A binder for this phBC6A51 family helix-turn-helix protein from Paenibacillus faces a mixed chemical problem. The site combines arginines, which are costly to strip of water without a polar partner, with aliphatic and aromatic side chains that favor burial. The starting design is a 79-residue minibinder that lays two helices across this surface.

Target sequence: MPRQKKPKRGRPVMPLDDRHLLAIELLTTVPTPNLEEIARACGVSRRQLYRYRQRKDFVRELDKVQRRKREECRRRLNANTKYVMTARDIEDLLRIHGLFA

Starting binder: MKEIINSIQKVIDSQMKTARLYQELDDLEIELEDAGASEEAINKVKSLMQILSDINSSLQEIKKDLLELAKIVEEEEKQ

This is the structural model for those sequences.
């Protein structure tokens, strides 16, 4: 029995690639590099970076990464039940999570 | 020490929000340029972005100073 023909779909949106993921990492780093620096690091133009930020899947992933960085750092800073965190430990933790230059 | 850690986390949250607003204003600048908006409107958006950049720089200095405060308090507690 032949399958019923489905309606044609619009053009597929390309999946996020390594350039998108690098842009997201840099956009969520604190302090955040300026947009020209981010575009240069990703090998794209400022206009291309703007187009990235117009994609819903890009913005969704960006928000997810930012939330993860904030929550993981907060959890680790507050999980010191067995030892007192030194100022150096705090600085190292922030650097690991991309939250301190 | 816990209060200093909490303050640092608040500064980081503020830096993240400032960066997102900066990015949204960059989008707005591009959209205004594409729409043929006046030079005055575009320059105002650029001025707002510069203010956010200055705010972020100040927040970074506050974060550095809070870490220095943690070092001072830590050393005083050893004495």
């Amino acid at each position: 029995m032949p399958r019923q023909k489905k309606p044609k779909r619009g053009r597929p949106v390309m999946p996020l690639d390594d350039r998108h993921l690098l842009a997201i990492e840099l956009l969520t780093t604190v302090p955040t590099p300026n947009l020209e620096e981010i575009a240069r690091a990703c090998g794209v133009s400022r206009r291309q970076l703007y187009r990235y930020r117009q994609r819903k899947d890009f913005v969704r992933e960006l928000d997810k990464v930012q939330r993860r960085k904030r929550e993981e750092c907060r959890r680790r800073l507050n999980a010191n039940t067995k030892y007192v965190m030194t100022a150096r430990d705090i600085e190292d933790l922030l650097r690991i999570h991309g939250l301190f230059a | 020490m816990k209060e200093i850690i909490n303050s640092i986390q608040k500064v980081i949250d503020s830096q993240m929000k400032t960066a997102r607003l900066y990015q949204e204003l960059d989008d707005l600048e591009i959209e205004l340029e594409d729409a043929g908006a006046s030079e005055e409107a575009i320059n105002k958006v650029k001025s707002l972005m510069q203010i956010l950049s200055d705010i972020n720089s100040s927040l970074q200095e506050i974060k550095k100073d809070l870490l220095e405060l943690a070092k001072i308090v830590e050393e005083e507690e050893k004495q």

All structures here are computed, and each change in binding is a model's prediction for that variant, not a measurement. Every round is compared with the reference, the best design up to that point.

## Round 1: K63N

Say we put K63N into the binder: gain, loss, or no real change in binding? A predicted gain, and the variant becomes the reference. On helix 2, K63 hydrogen-bonds to the backbone of target L99 and rests against target F100, whereas N63 only grazes F100. That local loss does not explain the gain. The benefit may lie elsewhere, as binder A19, R20 and Q60 pick up contacts with target T32, Q66 and F100, respectively.

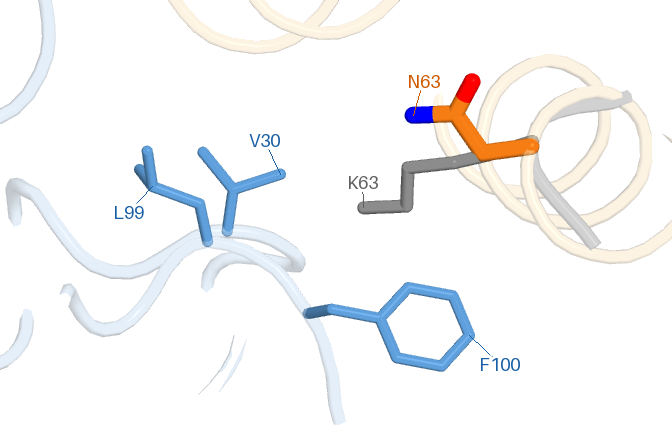
K63N, with the old side chain in gray, the new one in orange, and target V30, L99 and F100 in blue. In every panel, a dashed line is a polar contact in that particular model; the discussion ignores those that don't recur across predictions.

## Round 2: K64A

Would you rate K64A as positive, negative, or null for affinity? Strongly negative, by prediction, so K64 stays. Both lysine and alanine touch target F100 from helix 2, but a methyl group probably covers the ring less well than lysine's long hydrocarbon stem. Binder I12 also loses target L94.

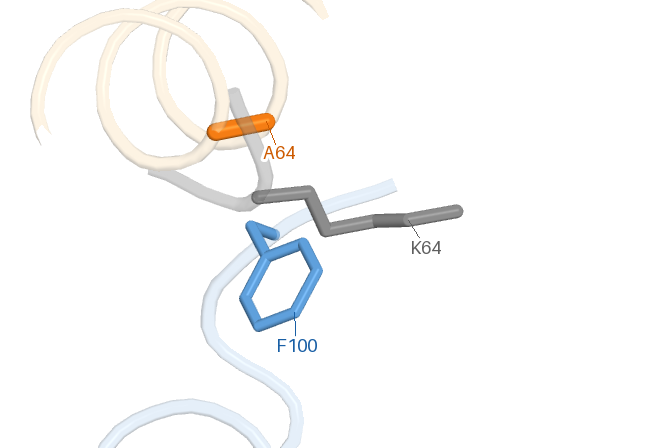
K64A beside target F100.

## Round 3: D26Q

How does D26Q look for binding? Poor: predicted binding deteriorates sharply, and the mutation is dropped. On helix 1, D26 lies against target L35 and forms salt bridges with target R46 and R53. Glutamine keeps the L35 contact and makes a backbone hydrogen bond with R46, but a neutral amide cannot replace the ion pairs, which is the likely cost.

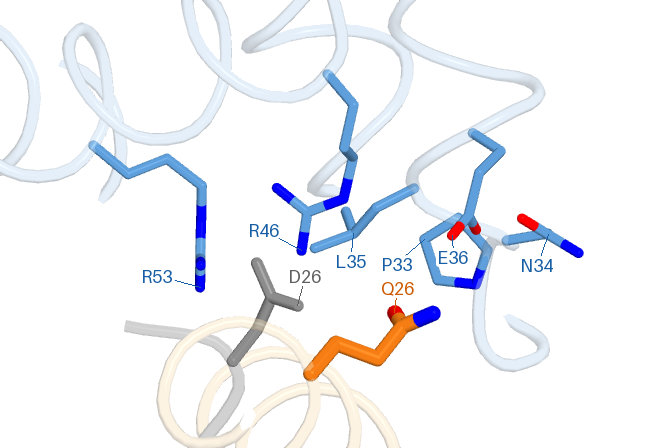
D26Q among target residues including L35, R46 and R53.

## Round 4: I12E and D27I

Do I12E and D27I together make the association less stable? Yes, far less stable in the model, and neither is kept. Binder I12 sits against target L94 and L99, while E12 only brushes target V30, C73 and R76. Farther along helix 1, I27 touches target Y50 and R53 but lacks the salt bridge that D27 makes with R53. The binder also shifts on the target. Charge at a greasy patch and grease beside a charge could both hurt, and this round cannot separate them.

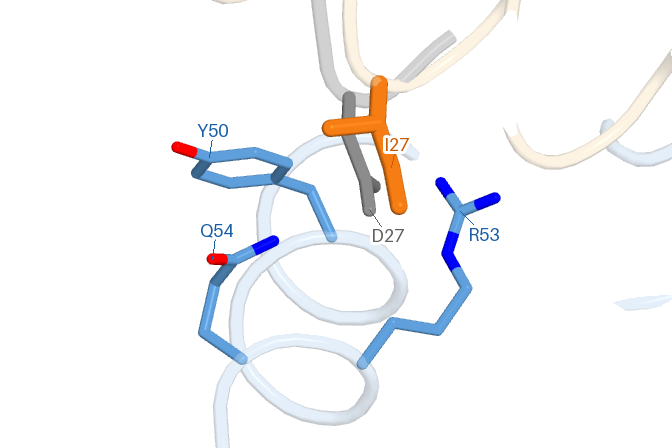
D27I with target Y50, R53 and Q54.

## Round 5: E31K

Is E31K harmful or helpful to the complex? Harmful, the model predicts, so the reference stands. E31 on helix 1 both leans on target Y50 and hydrogen-bonds to it; lysine keeps the contact without the bond. That loss may explain the result, along with placing a positive charge near an arginine-rich stretch of the target.

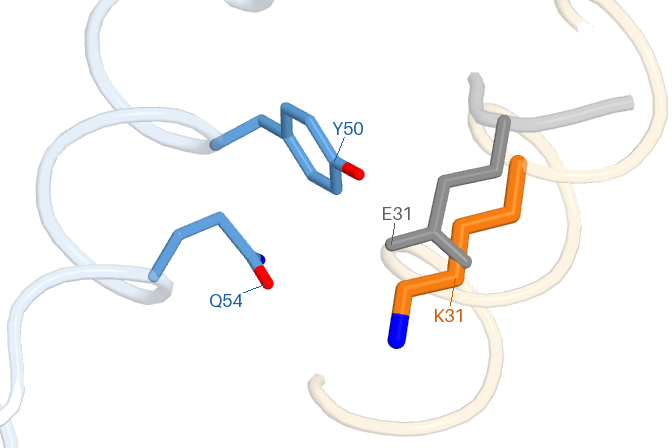
E31K near target Y50 and Q54.

## Round 6: D27Y

Suppose the binder carries D27Y: does binding gain, lose, or hold steady? It suffers a large predicted loss, and D27 remains. Tyrosine lies against target Y50 and R53 but gives up aspartate's salt bridge to R53. A bulky ring seems a poor substitute for a polar bond to this arginine.

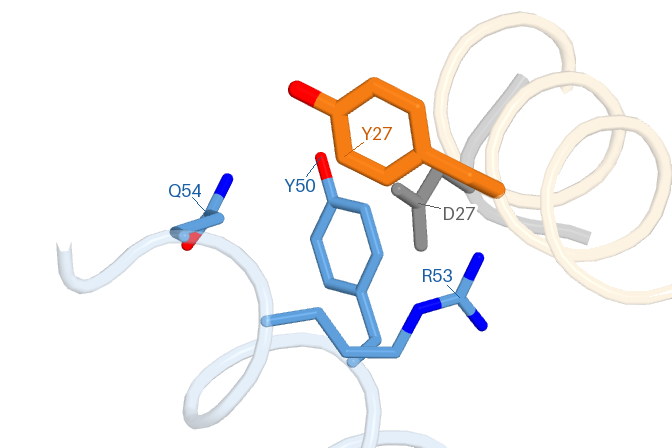
D27Y with target Y50, R53 and Q54.

## Round 7: M16I

Is M16I positive, negative, or null for affinity? Positive, by prediction, and it joins K63N in the reference. M16 on helix 1 contacts target V30, Q66 and R70. Isoleucine keeps V30 and Q66 but leaves R70, which now hydrogen-bonds to binder Q9. The shorter, branched side chain may give that arginine room to settle against another part of the helix.

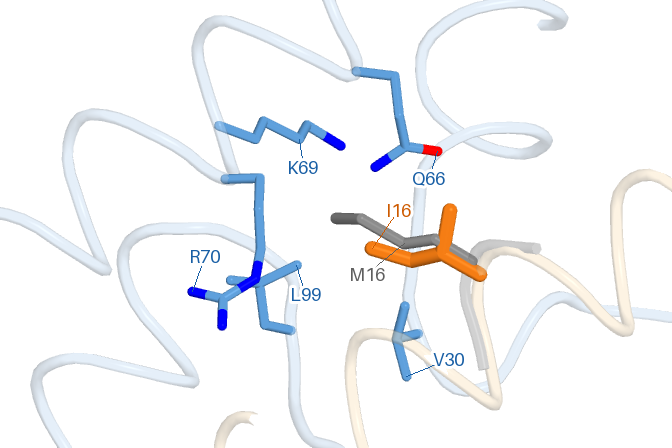
M16I among target residues including V30, Q66 and R70.

## Round 8: Q9F and Q60H

How does the pair Q9F and Q60H look for binding? Promising: predicted binding improves, and both enter the reference. On helix 1, Q9 hydrogen-bonds to target R70 and N78 and touches R70 and L77. Phenylalanine trades those bonds for a pocket lined by target R70, C73, R74, L77, L94 and L99. On helix 2, H60 meets target P31 and F100 just as Q60 does. Burial of the phenyl ring is a plausible reason for the gain, though the paired change leaves the credit unassigned.

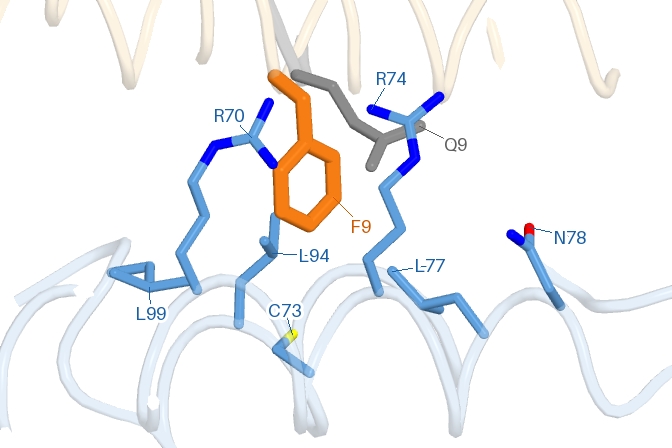
Q9F among target R70, C73, R74, L77, N78, L94 and L99.

## Round 9: L67W

Does L67W destabilize the association? Yes, modelled stability falls steeply, so L67 stays. This helix 2 leucine nestles against target I90, E91 and F100. Tryptophan keeps I90 and E91 and reaches target A87, but loses F100, while binder F9 loses target L99. The indole is probably too large to fit as leucine does.

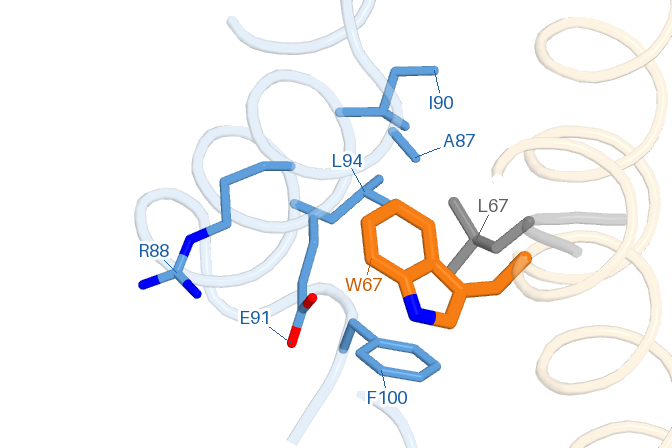
L67W among target residues including A87, I90, E91 and F100.

## Round 10: F9G

Does F9G harm or help the complex? It is predicted to do great harm, and F9 is retained. Glycine vacates the pocket that phenylalanine fills, leaving only a faint contact with target L77. This supports a real role for the ring, although glycine may also weaken the binder's helix.

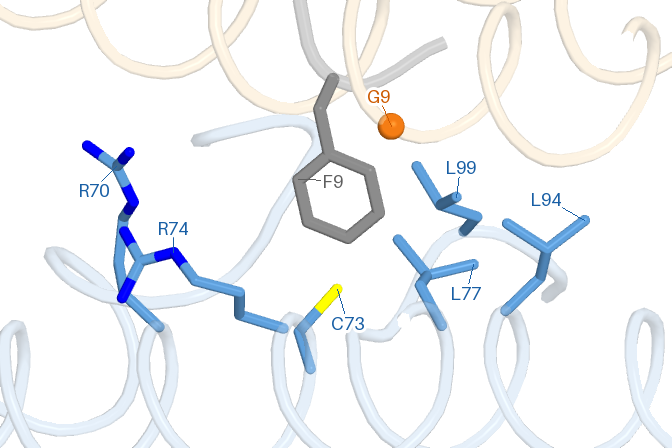
F9G with target R70, C73, R74, L77, L94 and L99.

## Round 11: D34F

Say we introduce D34F: gain, loss, or no real change in binding? No real change is predicted, and the reference stands. At the far end of the helix 1 interface, a salt bridge to target R47 gives way to a ring lying against the same arginine. Either the two interactions are worth about the same, or this position contributes little.

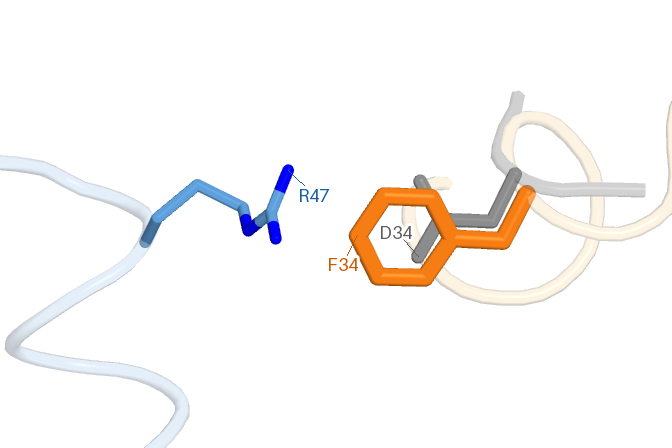
D34F beside target R47.

## Round 12: I30V

Would you call I30V positive, negative, or null for affinity? Most likely null, according to the model, so I30 stays. On helix 1, isoleucine touches target R46 and Y50, and valine, one carbon smaller, reaches only Y50. The R46 contact appears dispensable, or is offset by gains such as a hydrogen bond from binder D27 to target Q54.

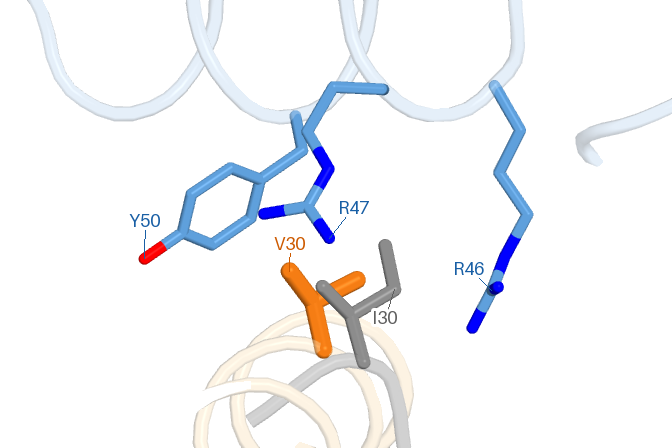
I30V with target R46, R47 and Y50.

## Round 13: D27T

How does D27T look for binding? Unremarkable: predicted binding is about the same, and the mutation is not adopted. Threonine stays against target Y50 and replaces the salt bridge to target R53 with a hydrogen bond. Set beside D27Y, this suggests that a compact polar partner for R53 matters more than the charge itself.

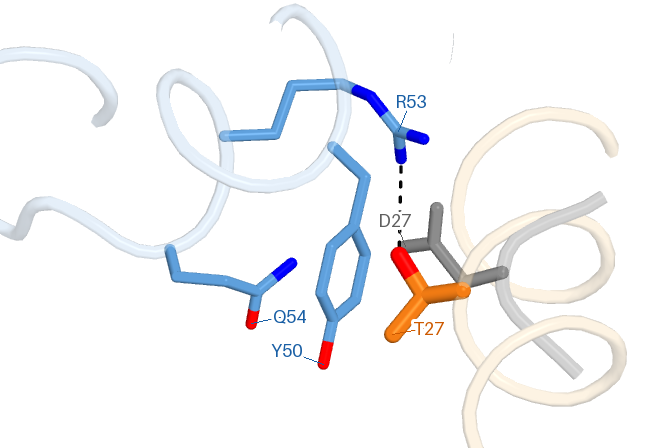
D27T with target Y50, R53 and Q54.

## Round 14: D27S

Does D27S make the association less stable? No, computed stability is about the same, and the reference keeps D27. Serine also preserves the contact with target Y50 and offers target R53 a hydrogen bond in place of the ion pair. Threonine's methyl group thus seems unnecessary.

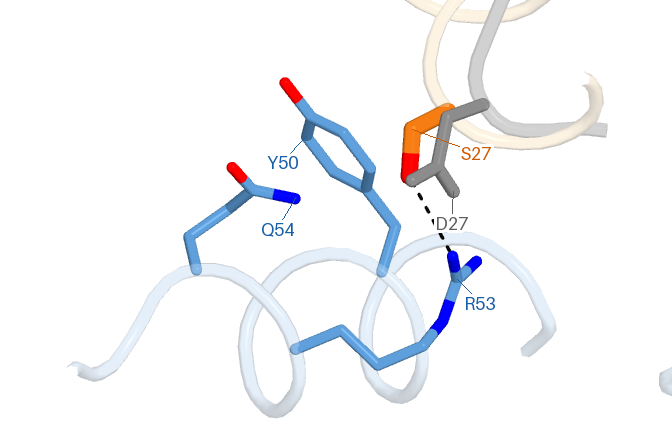
D27S with target Y50, R53 and Q54.

## Round 15: D13W

Is D13W harmful or helpful to the complex? Very harmful in the prediction, so it is dropped. D13 on helix 1 forms a salt bridge with target R70, whereas tryptophan merely rests against it. Binder F9 also loses its contact with R70, and binder N6 its hydrogen bond to target R74. The aspartate may help hold R70 in place as a wall of the pocket around F9.

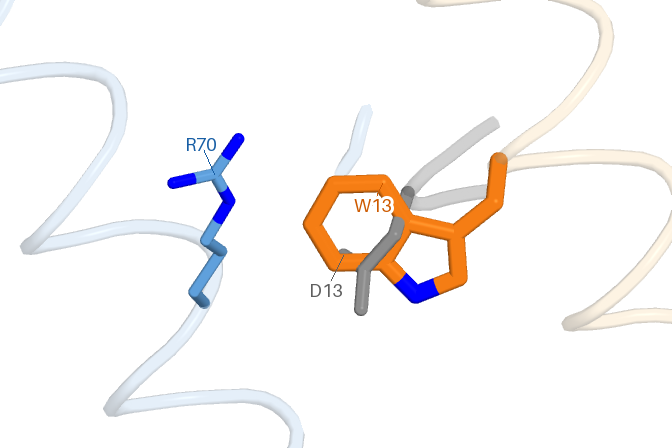
D13W beside target R70.

## Round 16: I12V and Y22E

Suppose we combine I12V and Y22E: gain, loss, or no real change in binding? The model predicts no real change, and neither is carried forward. Like isoleucine, valine at binder position 12 touches target L99. Also on helix 1, Y22 lies against target N34, which glutamate hardly reaches. The pair is probably tolerated because the hydrophobic contact survives and the N34 contact adds little.

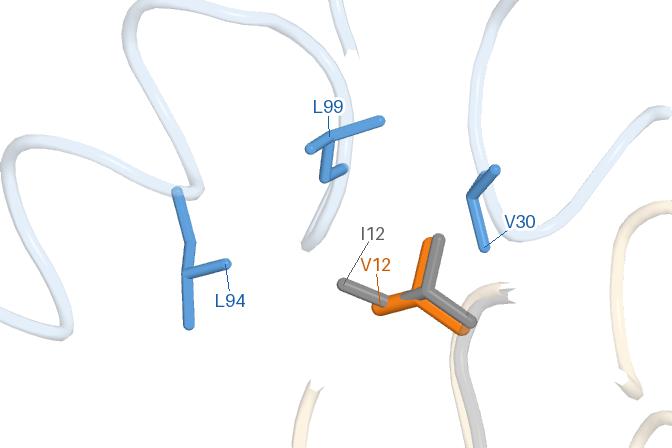
I12V with target V30, L94 and L99.

## Round 17: E74D

Does E74D rate as positive, negative, or null for affinity? Null is the prediction, so E74 stays. Late in helix 2, both acids touch target T86 and hydrogen-bond to the backbone of target A87, and aspartate also rests against A87. With that bond preserved, the shorter reach seems to cost nothing.

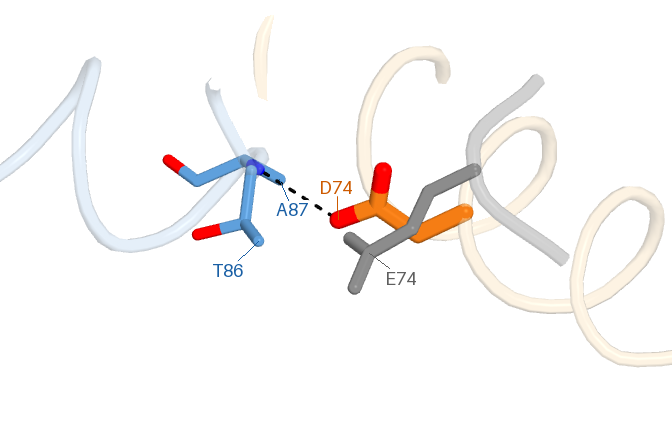
E74D with target T86 and A87.

## Round 18: L67E

How does L67E look for binding? Poor: predicted binding deteriorates greatly, and the reference stands. Leucine's contacts with target I90, E91 and F100 vanish, glutamate finds no lasting partner, and the binder changes its position on the target. A carboxylate is probably unwelcome among nonpolar side chains and next to the like charge of E91.

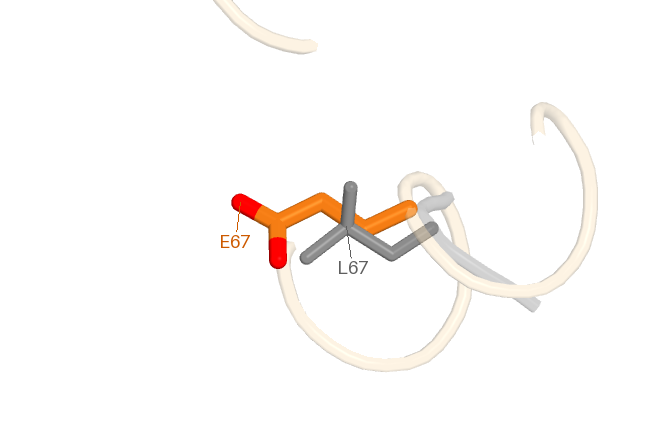
L67E, with the old binder overlaid on the new pose and no target residue near enough to draw.

## Round 19: E77M

Does E77M make the association less stable? No, predicted stability is about the same, and E77 is retained. Near the end of helix 2, neither glutamate nor methionine keeps a consistent contact with the target, so the mutation presumably has little to act on.

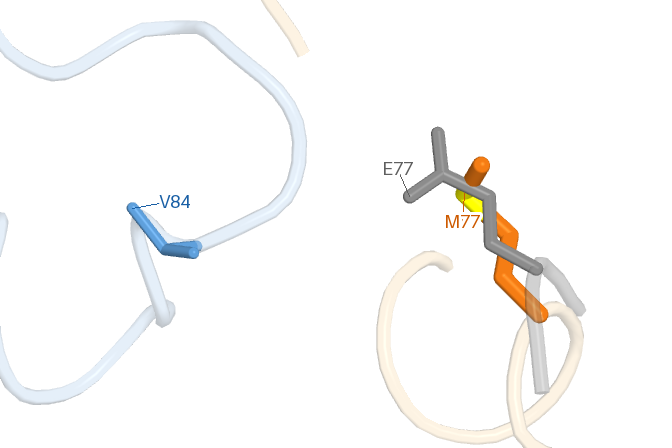
E77M with target V84.

## What this target wants

The best design is the reference from round 8, carrying Q9F, M16I, Q60H and K63N. Its predicted binding is far better than that of the starting design, and its interface is modelled with confidence.

Final binder: MKEIINSIFKVIDSQIKTARLYQELDDLEIELEDAGASEEAINKVKSLMQILSDINSSLHEINKDLLELAKIVEEEEKQ

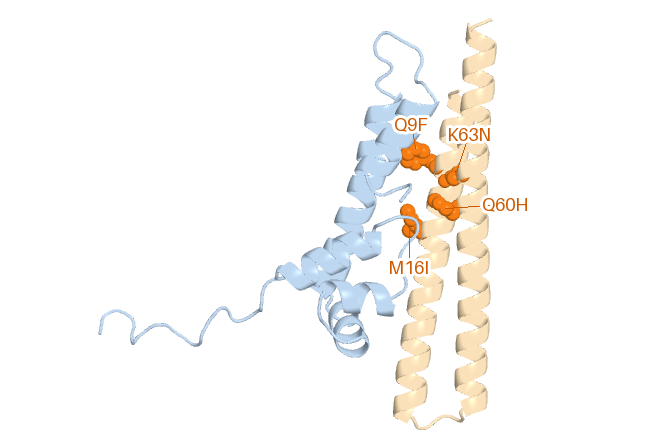
The whole final complex, with the target in pale blue, the binder in pale orange, and side chains that differ from the start as orange spheres.

The predictions favor well-fitted hydrophobic side chains against the target's C-terminal region. Binder F9 fills the pocket running from target R70 to L99, and binder L67 fits against target I90 and F100. Nearby, the long K64 is preferred over alanine beside target F100. Binder position 12 accepts isoleucine or valine, position 16 favors isoleucine over methionine, and position 63 favors asparagine over lysine. H60 is compatible, but its own contribution is untested.

Along helix 1, the predictions favor polar partners for the target's arginines and Y50: binder D13 for target R70, D26 for target R46, and E31 for target Y50. Binder position 27 does best with a small side chain that bonds to target R53, whether aspartate, threonine or serine. Binder positions 22, 30, 34, 74 and 77 tolerate the substitutions tried.

The changes to avoid, on these predictions, are emptying the pocket at binder position 9, putting charge or great bulk at 67, trimming 64 to alanine, neutralizing 26, reversing the charge at 31, and replacing the aspartate at 13 or 27 with a large aromatic ring.